# Mutating a nanobody against a UspA domain-containing protein

Target, a UspA domain-containing protein from Oscillatoria: MAEILLVLTNPYGYEKALHLAFEEAKQADSLFRVTFIIDPEALDDLMRDLGENGWLGIGSRRSLQISMMEGYRALATDILEEVTRRAVSLGIAVKTEVNEEGIRSYLSGLGTPGPEKIFVSGSHALGPLIQTLDCPLEWLPED

Starting nanobody binder, numbered sequentially along its chain: DVQLQASGGGSVQAGGSLRLSCVASQNVRRFIAVGWYRQVPGSQRERVALILIGFIDYAGSVEGRFTISRDNAKNSIYLQMNNLKPEDSAVYYCRARSFSDYWGQGTQVTVSS

This is the structural model for those sequences.
Amino acid sequence: MAEILLVLTNPYGYEKALHLAFEEAKQADSLFRVTFIIDPEALDDLMRDLGENGWLGIGSRRSLQISMMEGYRALATDILEEVTRRAVSLGIAVKTEVNEEGIRSYLSGLGTPGPEKIFVSGSHALGPLIQTLDCPLEWLPED
Amino acid sequence: DVQLQASGGGSVQAGGSLRLSCVASQNVRRFIAVGWYRQVPGSQRERVALILIGFIDYAGSVEGRFTISRDNAKNSIYLQMNNLKPEDSAVYYCRARSFSDYWGQGTQVTVSS
Repeated sequence: MAEILLVLTNPYGYEKALHLAFEEAKQADSLFRVTFIIDPEALDDLMRDLGENGWLGIGSRRSLQISMMEGYRALATDILEEVTRRAVSLGIAVKTEVNEEGIRSYLSGLGTPGPEKIFVSGSHALGPLIQTLDCPLEWLPED
Repeated sequence: DVQLQASGGGSVQAGGSLRLSCVASQNVRRFIAVGWYRQVPGSQRERVALILIGFIDYAGSVEGRFTISRDNAKNSIYLQMNNLKPEDSAVYYCRARSFSDYWGQGTQVTVSS
């Protein structure tokens, strides 16, 4: 089965990746799947950085961590609903998913036969990790 | 790409007020964190005010005098600064955070005695 997979890891900066994935899916008359990954390690790194740069005040880190994860799920859902509306307007059949495992684990777990094409978009800081993956993909860092 | 453009700085006498604005090129509601920092030459940037998901926090030195807010319709983040003191003089920077970190250009605030 022919399937185009787009993986998003950042709530912004994915417009180029989205347009390219739409073009590919439309041209190939393929199924289109979009997965937003909320990487637990990336969230932990964000919280550490916010603490180091004065984003965090006095309070429970556990309570803040729960709130931020819930917020990220809501943002991911909002993005995927928008992507779905745009796909429908273009006549593209689409499936969406929010996934909370790491990007390496997610991509390693893709089945056989896998997607015909994989696009990954995210923060420039994710680039070094992407380069270590043994998976044929097109890396489209945040635009 | 996300771009932030800060404005509204200027000179004011102690006790006065200023309102800083920061316009984002993207929907501000999708940032996990937005805020204002300030820097005096020779020092590190310091936190002034933050909006996190469901949470607002202020540096102790500005609490009660400064108010941070967000206007989603205008893709803008504001800092209302009242009862300004000379020690508030600094370059003020807006910041927005997702998994990427975005900084605006600074805007100078000068408070004279």

All structures and binding outcomes here were computed by a prediction model, and none was measured experimentally.

## Step 1

Mutating binder arginine 97 to methionine, in CDR3, was predicted to destabilize the complex. Arg97 had formed a salt bridge with target Asp49 and packed against target Trp55. The variant had no reliable pose, possibly because methionine offers length without the positive charge.

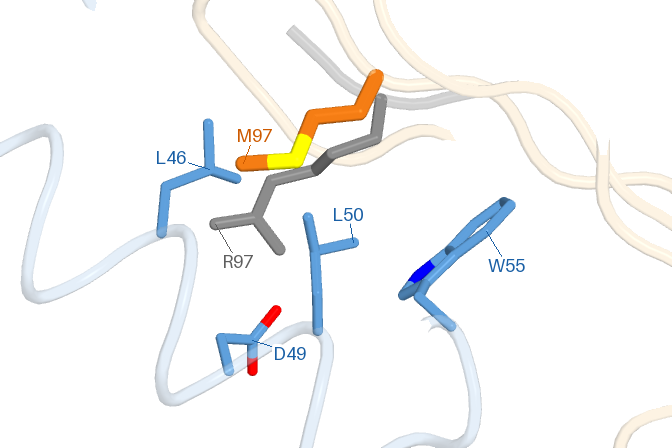
Arginine 97 to methionine near target Asp49 and Trp55, with the old side chain gray, the new one orange and target residues blue. Dashes in these pictures mark polar contacts in a single prediction; the discussion ignores those that don't recur across predictions.

## Step 2

Changing arginine 95 to leucine, also in CDR3, was predicted to be deleterious. Arg95 had rested against target Trp55, and the model could not place the variant with confidence. Leucine may have lacked the reach or the cationic group that suits an aromatic neighbor.

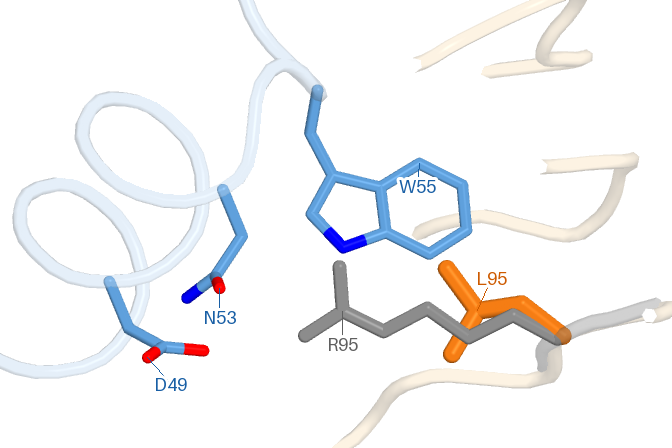
Arginine 95 to leucine near target Asp49, Asn53 and Trp55.

## Step 3

In CDR2, isoleucine 53 to leucine was predicted to stabilize the complex. Isoleucine had only grazed target Met68, Gly71 and Tyr72, whereas leucine packed against Met68 and Tyr72. Branching farther from the backbone may have suited this nonpolar helix face, and nearby binder Leu52 also gained contact with target Leu56. The variant became the parent sequence.

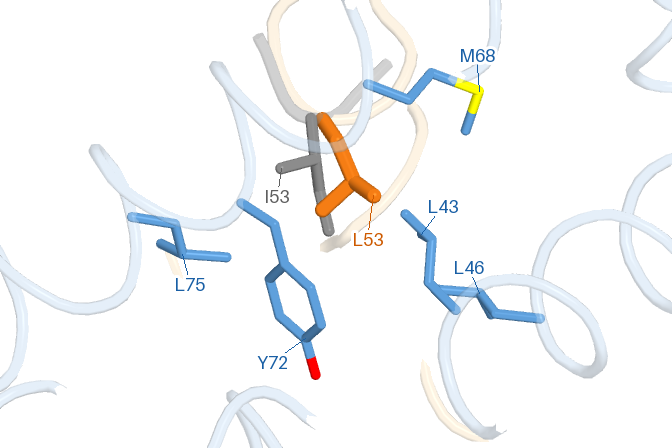
Isoleucine 53 to leucine near target Met68 and Tyr72.

## Step 4

A deleterious effect was predicted for aspartate 101 to glutamine in CDR3. Asp101 had hydrogen-bonded to and packed against target Trp55, while the longer, neutral glutamine merely brushed target Asp49. Binder Leu52 also lost its packing on target Trp55 and Leu56. New contacts from binder Arg47 apparently did not compensate.

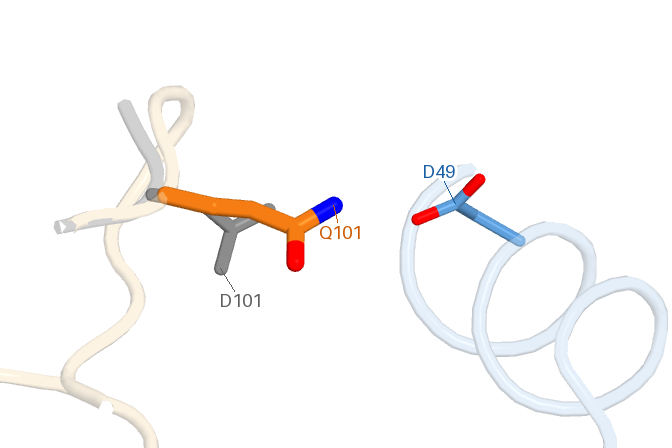
Aspartate 101 to glutamine near target Asp49.

## Step 5

The CDR3 mutation phenylalanine 99 to arginine was predicted to be beneficial. Phenylalanine had lain against target Tyr12, Gly13 and Glu142. Arginine kept the Tyr12 contact and hydrogen-bonded to the backbone of target Asp143, plausibly a better match for the acidic end of that chain. Arg99 was carried forward.

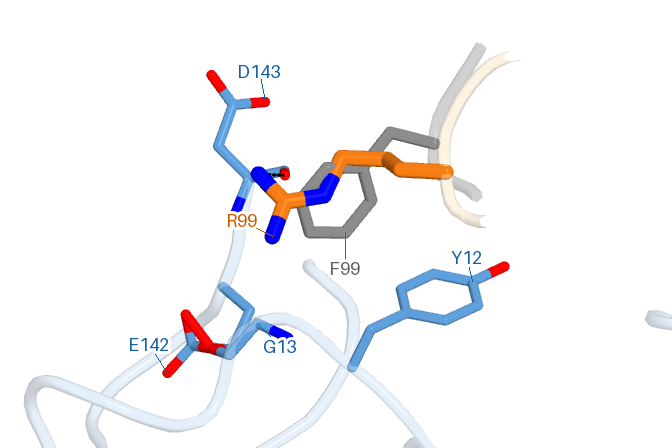
Phenylalanine 99 to arginine near target Tyr12, Glu142 and Asp143.

## Step 6

Replacing arginine 30 with tyrosine in CDR1 was predicted to be roughly neutral. Tyrosine preserved the packing on target Ile79 but gave up a salt bridge with target Glu82. Binder Arg29 took over that bridge, which may explain the tolerance. The parent sequence kept Arg30.

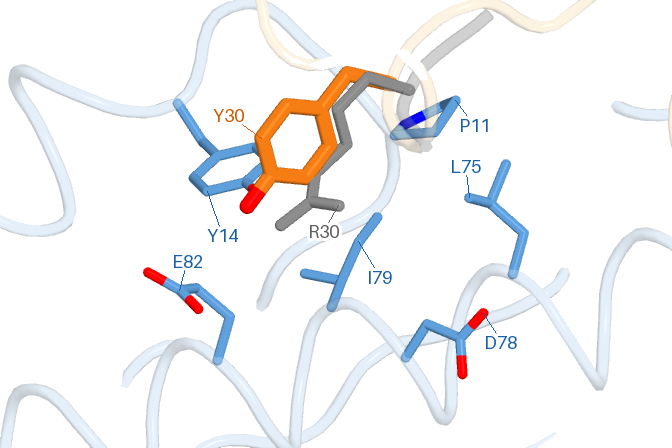
Arginine 30 to tyrosine near target Ile79 and Glu82.

## Step 7

Together, valine 34 to isoleucine in CDR1 and serine 98 to threonine in CDR3 were predicted to stabilize the complex. Binder residue 34 remained at the fringe of target Trp55, while threonine, with its extra methyl group, packed against target Tyr12, which serine had scarcely reached. Binder Arg30 gained packing on target Leu75 but approached the like-charged target Arg85. Neither mutation was tested alone, so neither could be credited, and both entered the parent sequence.

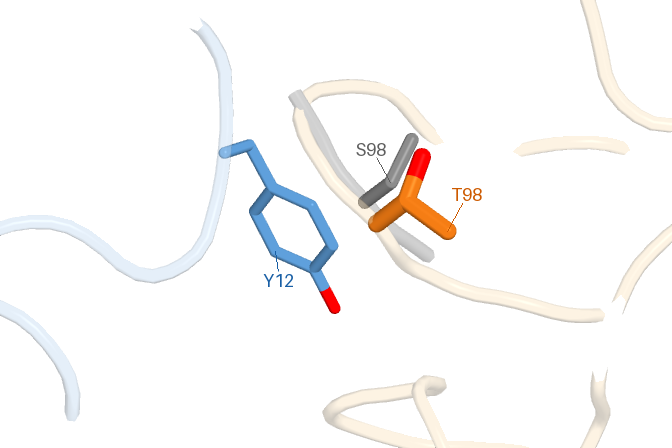
Serine 98 to threonine beside target Tyr12.

## Step 8

The CDR1 pair isoleucine 32 to arginine and isoleucine 34 to proline was predicted to be strongly deleterious. Ile32 had packed against target Tyr12, Leu46 and Leu50, with a backbone hydrogen bond to Tyr12, while Ile34 had hardly met the target. No trustworthy pose emerged. A charge among nonpolar residues, a proline distorting the backbone, or both could have been responsible.

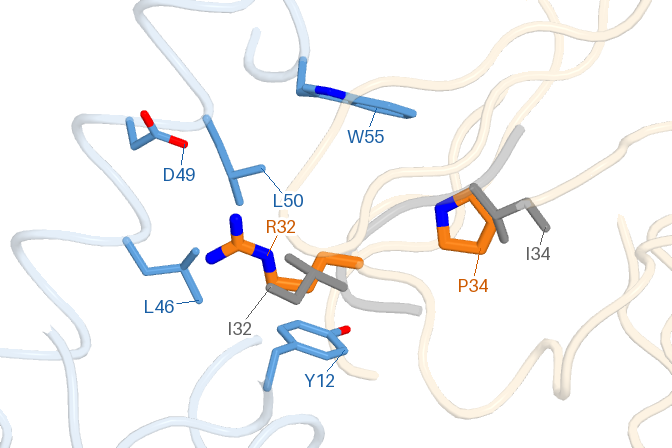
Isoleucine 32 to arginine and isoleucine 34 to proline near target Tyr12, Leu46, Leu50 and Trp55.

## Step 9

Glycine 54 to aspartate, in CDR2, was predicted to destabilize the complex. Glycine had skimmed target Ser67, Met68 and Gly71, where a charged side chain may have fitted poorly. The pose shifted and the aspartate lay against target Tyr12. Binder Tyr37 gained contacts with target Trp55, but binder Arg29 lost its salt bridge to target Asp78.

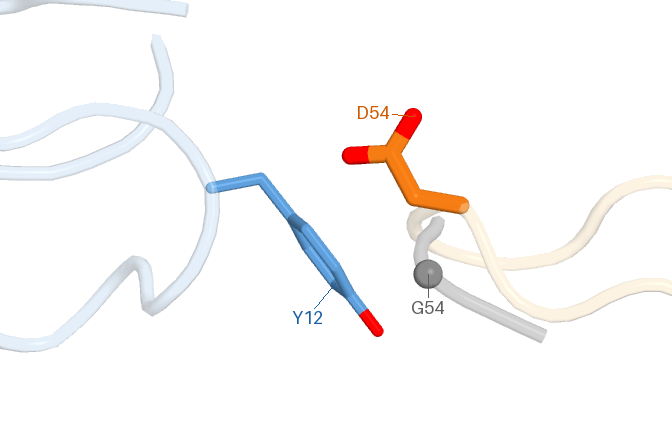
Glycine 54 to aspartate beside target Tyr12.

## Step 10

Arginine 97 to histidine was predicted to be deleterious. Histidine still packed against target Leu50 and Trp55, but its link to target Asp49 was a hydrogen bond instead of a salt bridge. Binder Arg30 also lost contacts with target Tyr12, Leu75 and Asp78. A shorter, mostly neutral side chain seemed an incomplete substitute.

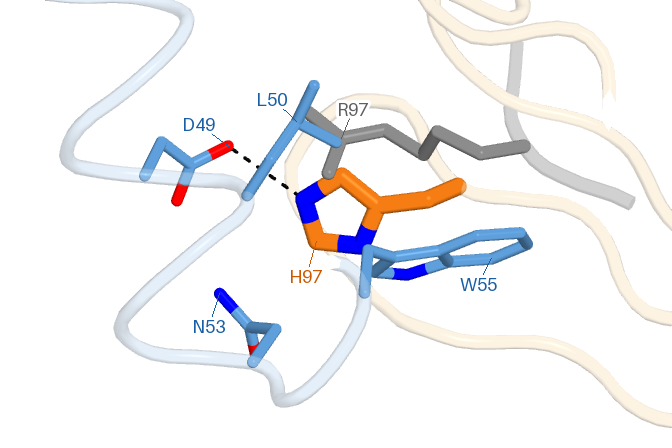
Arginine 97 to histidine near target Asp49, Leu50, Asn53 and Trp55.

## Step 11

A large destabilization was predicted for arginine 97 to isoleucine. The new side chain touched target Trp55 but lost Asp49 and Leu50, and binder Asp101 no longer hydrogen-bonded to Trp55. Removing the arginine appeared to loosen the surrounding contacts too.

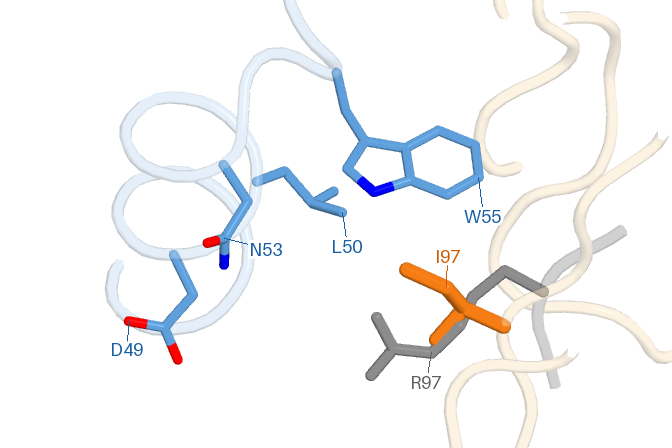
Arginine 97 to isoleucine near target Asp49, Leu50 and Trp55.

## Step 12

In CDR1, arginine 29 to lysine was predicted to be beneficial. Arg29 had formed a salt bridge with target Asp78. In a shifted pose, Lys29 instead packed against target His124 and made a backbone-to-backbone hydrogen bond with target Ala125. Binder Tyr37 engaged target Trp55 and binder Leu52 reached target Met47, while binder Arg30 left target Tyr12, Leu75 and Asp78.

With the charge unchanged, the gain probably reflected the new arrangement. Similar Tyr37 and Leu52 contacts had appeared in step 9, however, so they alone did not explain it. Lys29 joined the parent sequence.

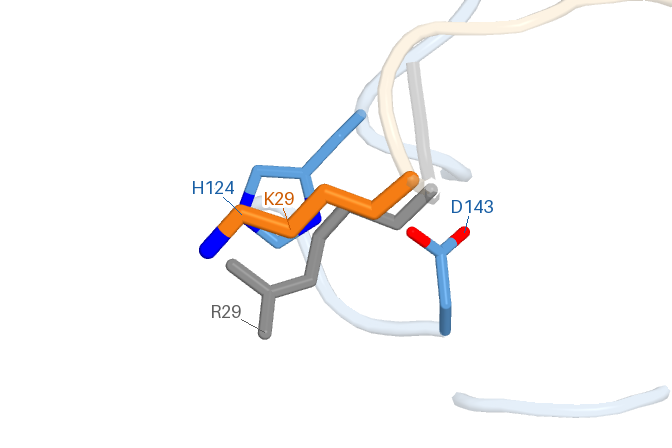
Arginine 29 to lysine near target His124 and Asp143.

## Step 13

Mutating arginine 97 to leucine was predicted to destabilize the complex. Leucine stayed against target Trp55 but could not pair with target Asp49, and the salt bridge between binder Arg70 and target Asp143 also disappeared. Nonpolar packing again seemed insufficient.

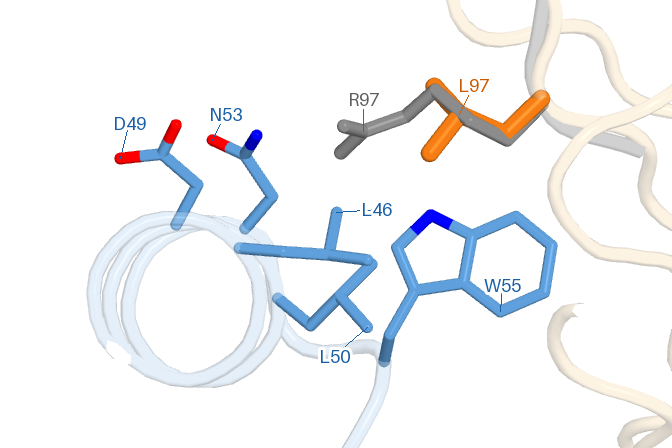
Arginine 97 to leucine near target Asp49 and Trp55.

## Step 14

Arginine 97 to serine was predicted to be highly deleterious. The small, uncharged serine retained contact with target Trp55 but not the bridge to Asp49. Binder Phe55 also traded target Tyr12, Gly71 and Tyr72 for Leu64 and Ser67, suggesting that the disturbance spread to CDR2.

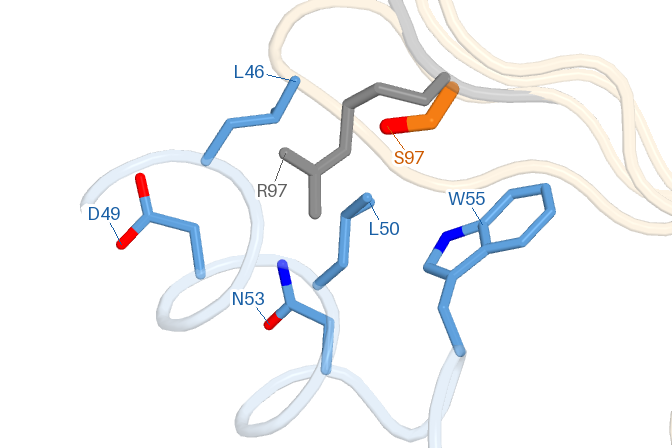
Arginine 97 to serine near target Asp49 and Trp55.

## Step 15

With arginine 97 changed to tyrosine, the complex was predicted to be much less stable. The ring packed against target Leu50 and Trp55 without replacing the Asp49 salt bridge. The pose moved, separating binder Lys29 from target His124 and binder Tyr37 from target Trp55. Aromatic bulk apparently could not stand in for charge.

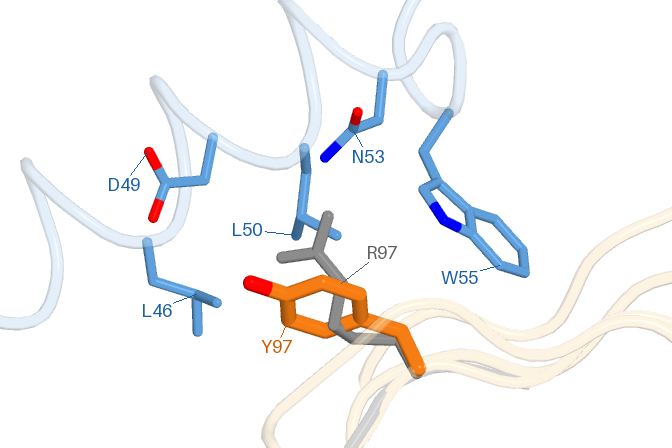
Arginine 97 to tyrosine near target Asp49, Leu50 and Trp55.

## Step 16

Reverting leucine 53 to isoleucine was predicted to be deleterious. Leu53 now made only light contact with the target, including Met68 and Tyr72, whereas isoleucine packed against target Gly71, Tyr72 and Leu75. Yet the pose shifted, breaking the contacts of binder Lys29 with target His124 and binder Tyr37 with target Trp55. As in step 3, leucine was favored, perhaps for its effect on neighboring contacts more than for its own packing.

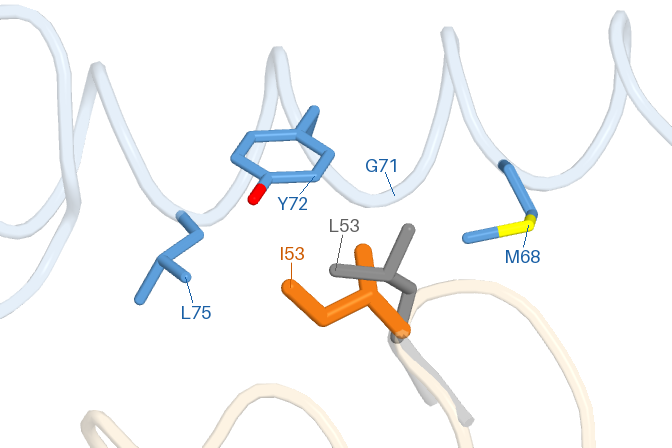
Leucine 53 to isoleucine near target Met68, Gly71, Tyr72 and Leu75.

## Step 17

Isoleucine 34 to tryptophan was predicted to destabilize the complex severely. Both residues made only marginal contact with target Trp55, so local contacts did not explain the result. The bulky ring may have disturbed the nanobody itself. The pose changed, with binder Lys29 leaving target His124 and binder Leu52 leaving target Met47 and Leu50.

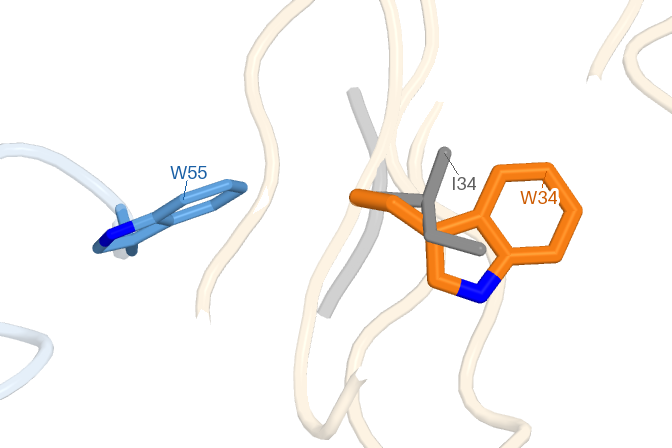
Isoleucine 34 to tryptophan beside target Trp55.

## The final design

The best design came from step 12 and carried Lys29, Ile34, Leu53, Thr98 and Arg99. It was predicted to bind far better than the starting nanobody, with a confidently modelled interface.

Final sequence: DVQLQASGGGSVQAGGSLRLSCVASQNVKRFIAIGWYRQVPGSQRERVALILLGFIDYAGSVEGRFTISRDNAKNSIYLQMNNLKPEDSAVYYCRARTRSDYWGQGTQVTVSS

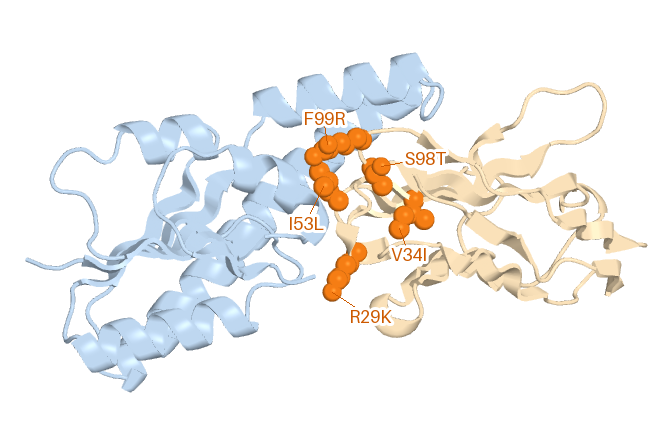
The whole final complex, with the target pale blue, the binder pale orange and side chains that differ from the start as orange spheres.

## What the predictions favored for this target

The modelled interface centered on target Trp55, surrounded by binder Ala33, Tyr37, Leu50, Arg95, Arg97 and Asp101. The predictions favored arginine at binder position 97, where it paired with target Asp49 and outperformed every replacement tried. They also favored Arg95, which hydrogen-bonded to the backbone of target Asn53 and Gly54, and Asp101, which hydrogen-bonded to Trp55.

Nonpolar side chains covered the adjoining helices: binder Ile32 on target Leu46, binder Leu52 on target Met47, Leu50 and Met68, and binder Phe55 on target Tyr72 and its neighbors. Leucine was preferred to isoleucine at binder position 53. At the edges, binder Lys29 met target His124 and Ala125, and framework Arg47 and Arg70 made polar links to target Ser60 and Asp143, respectively. Arg99 and the Ile34/Thr98 pair were favored when introduced, although they were not among the main final contacts.

The predictions argued against removing the charges at binder positions 95, 97 and 101, placing aspartate at 54 or tryptophan at 34, and combining Arg32 with Pro34.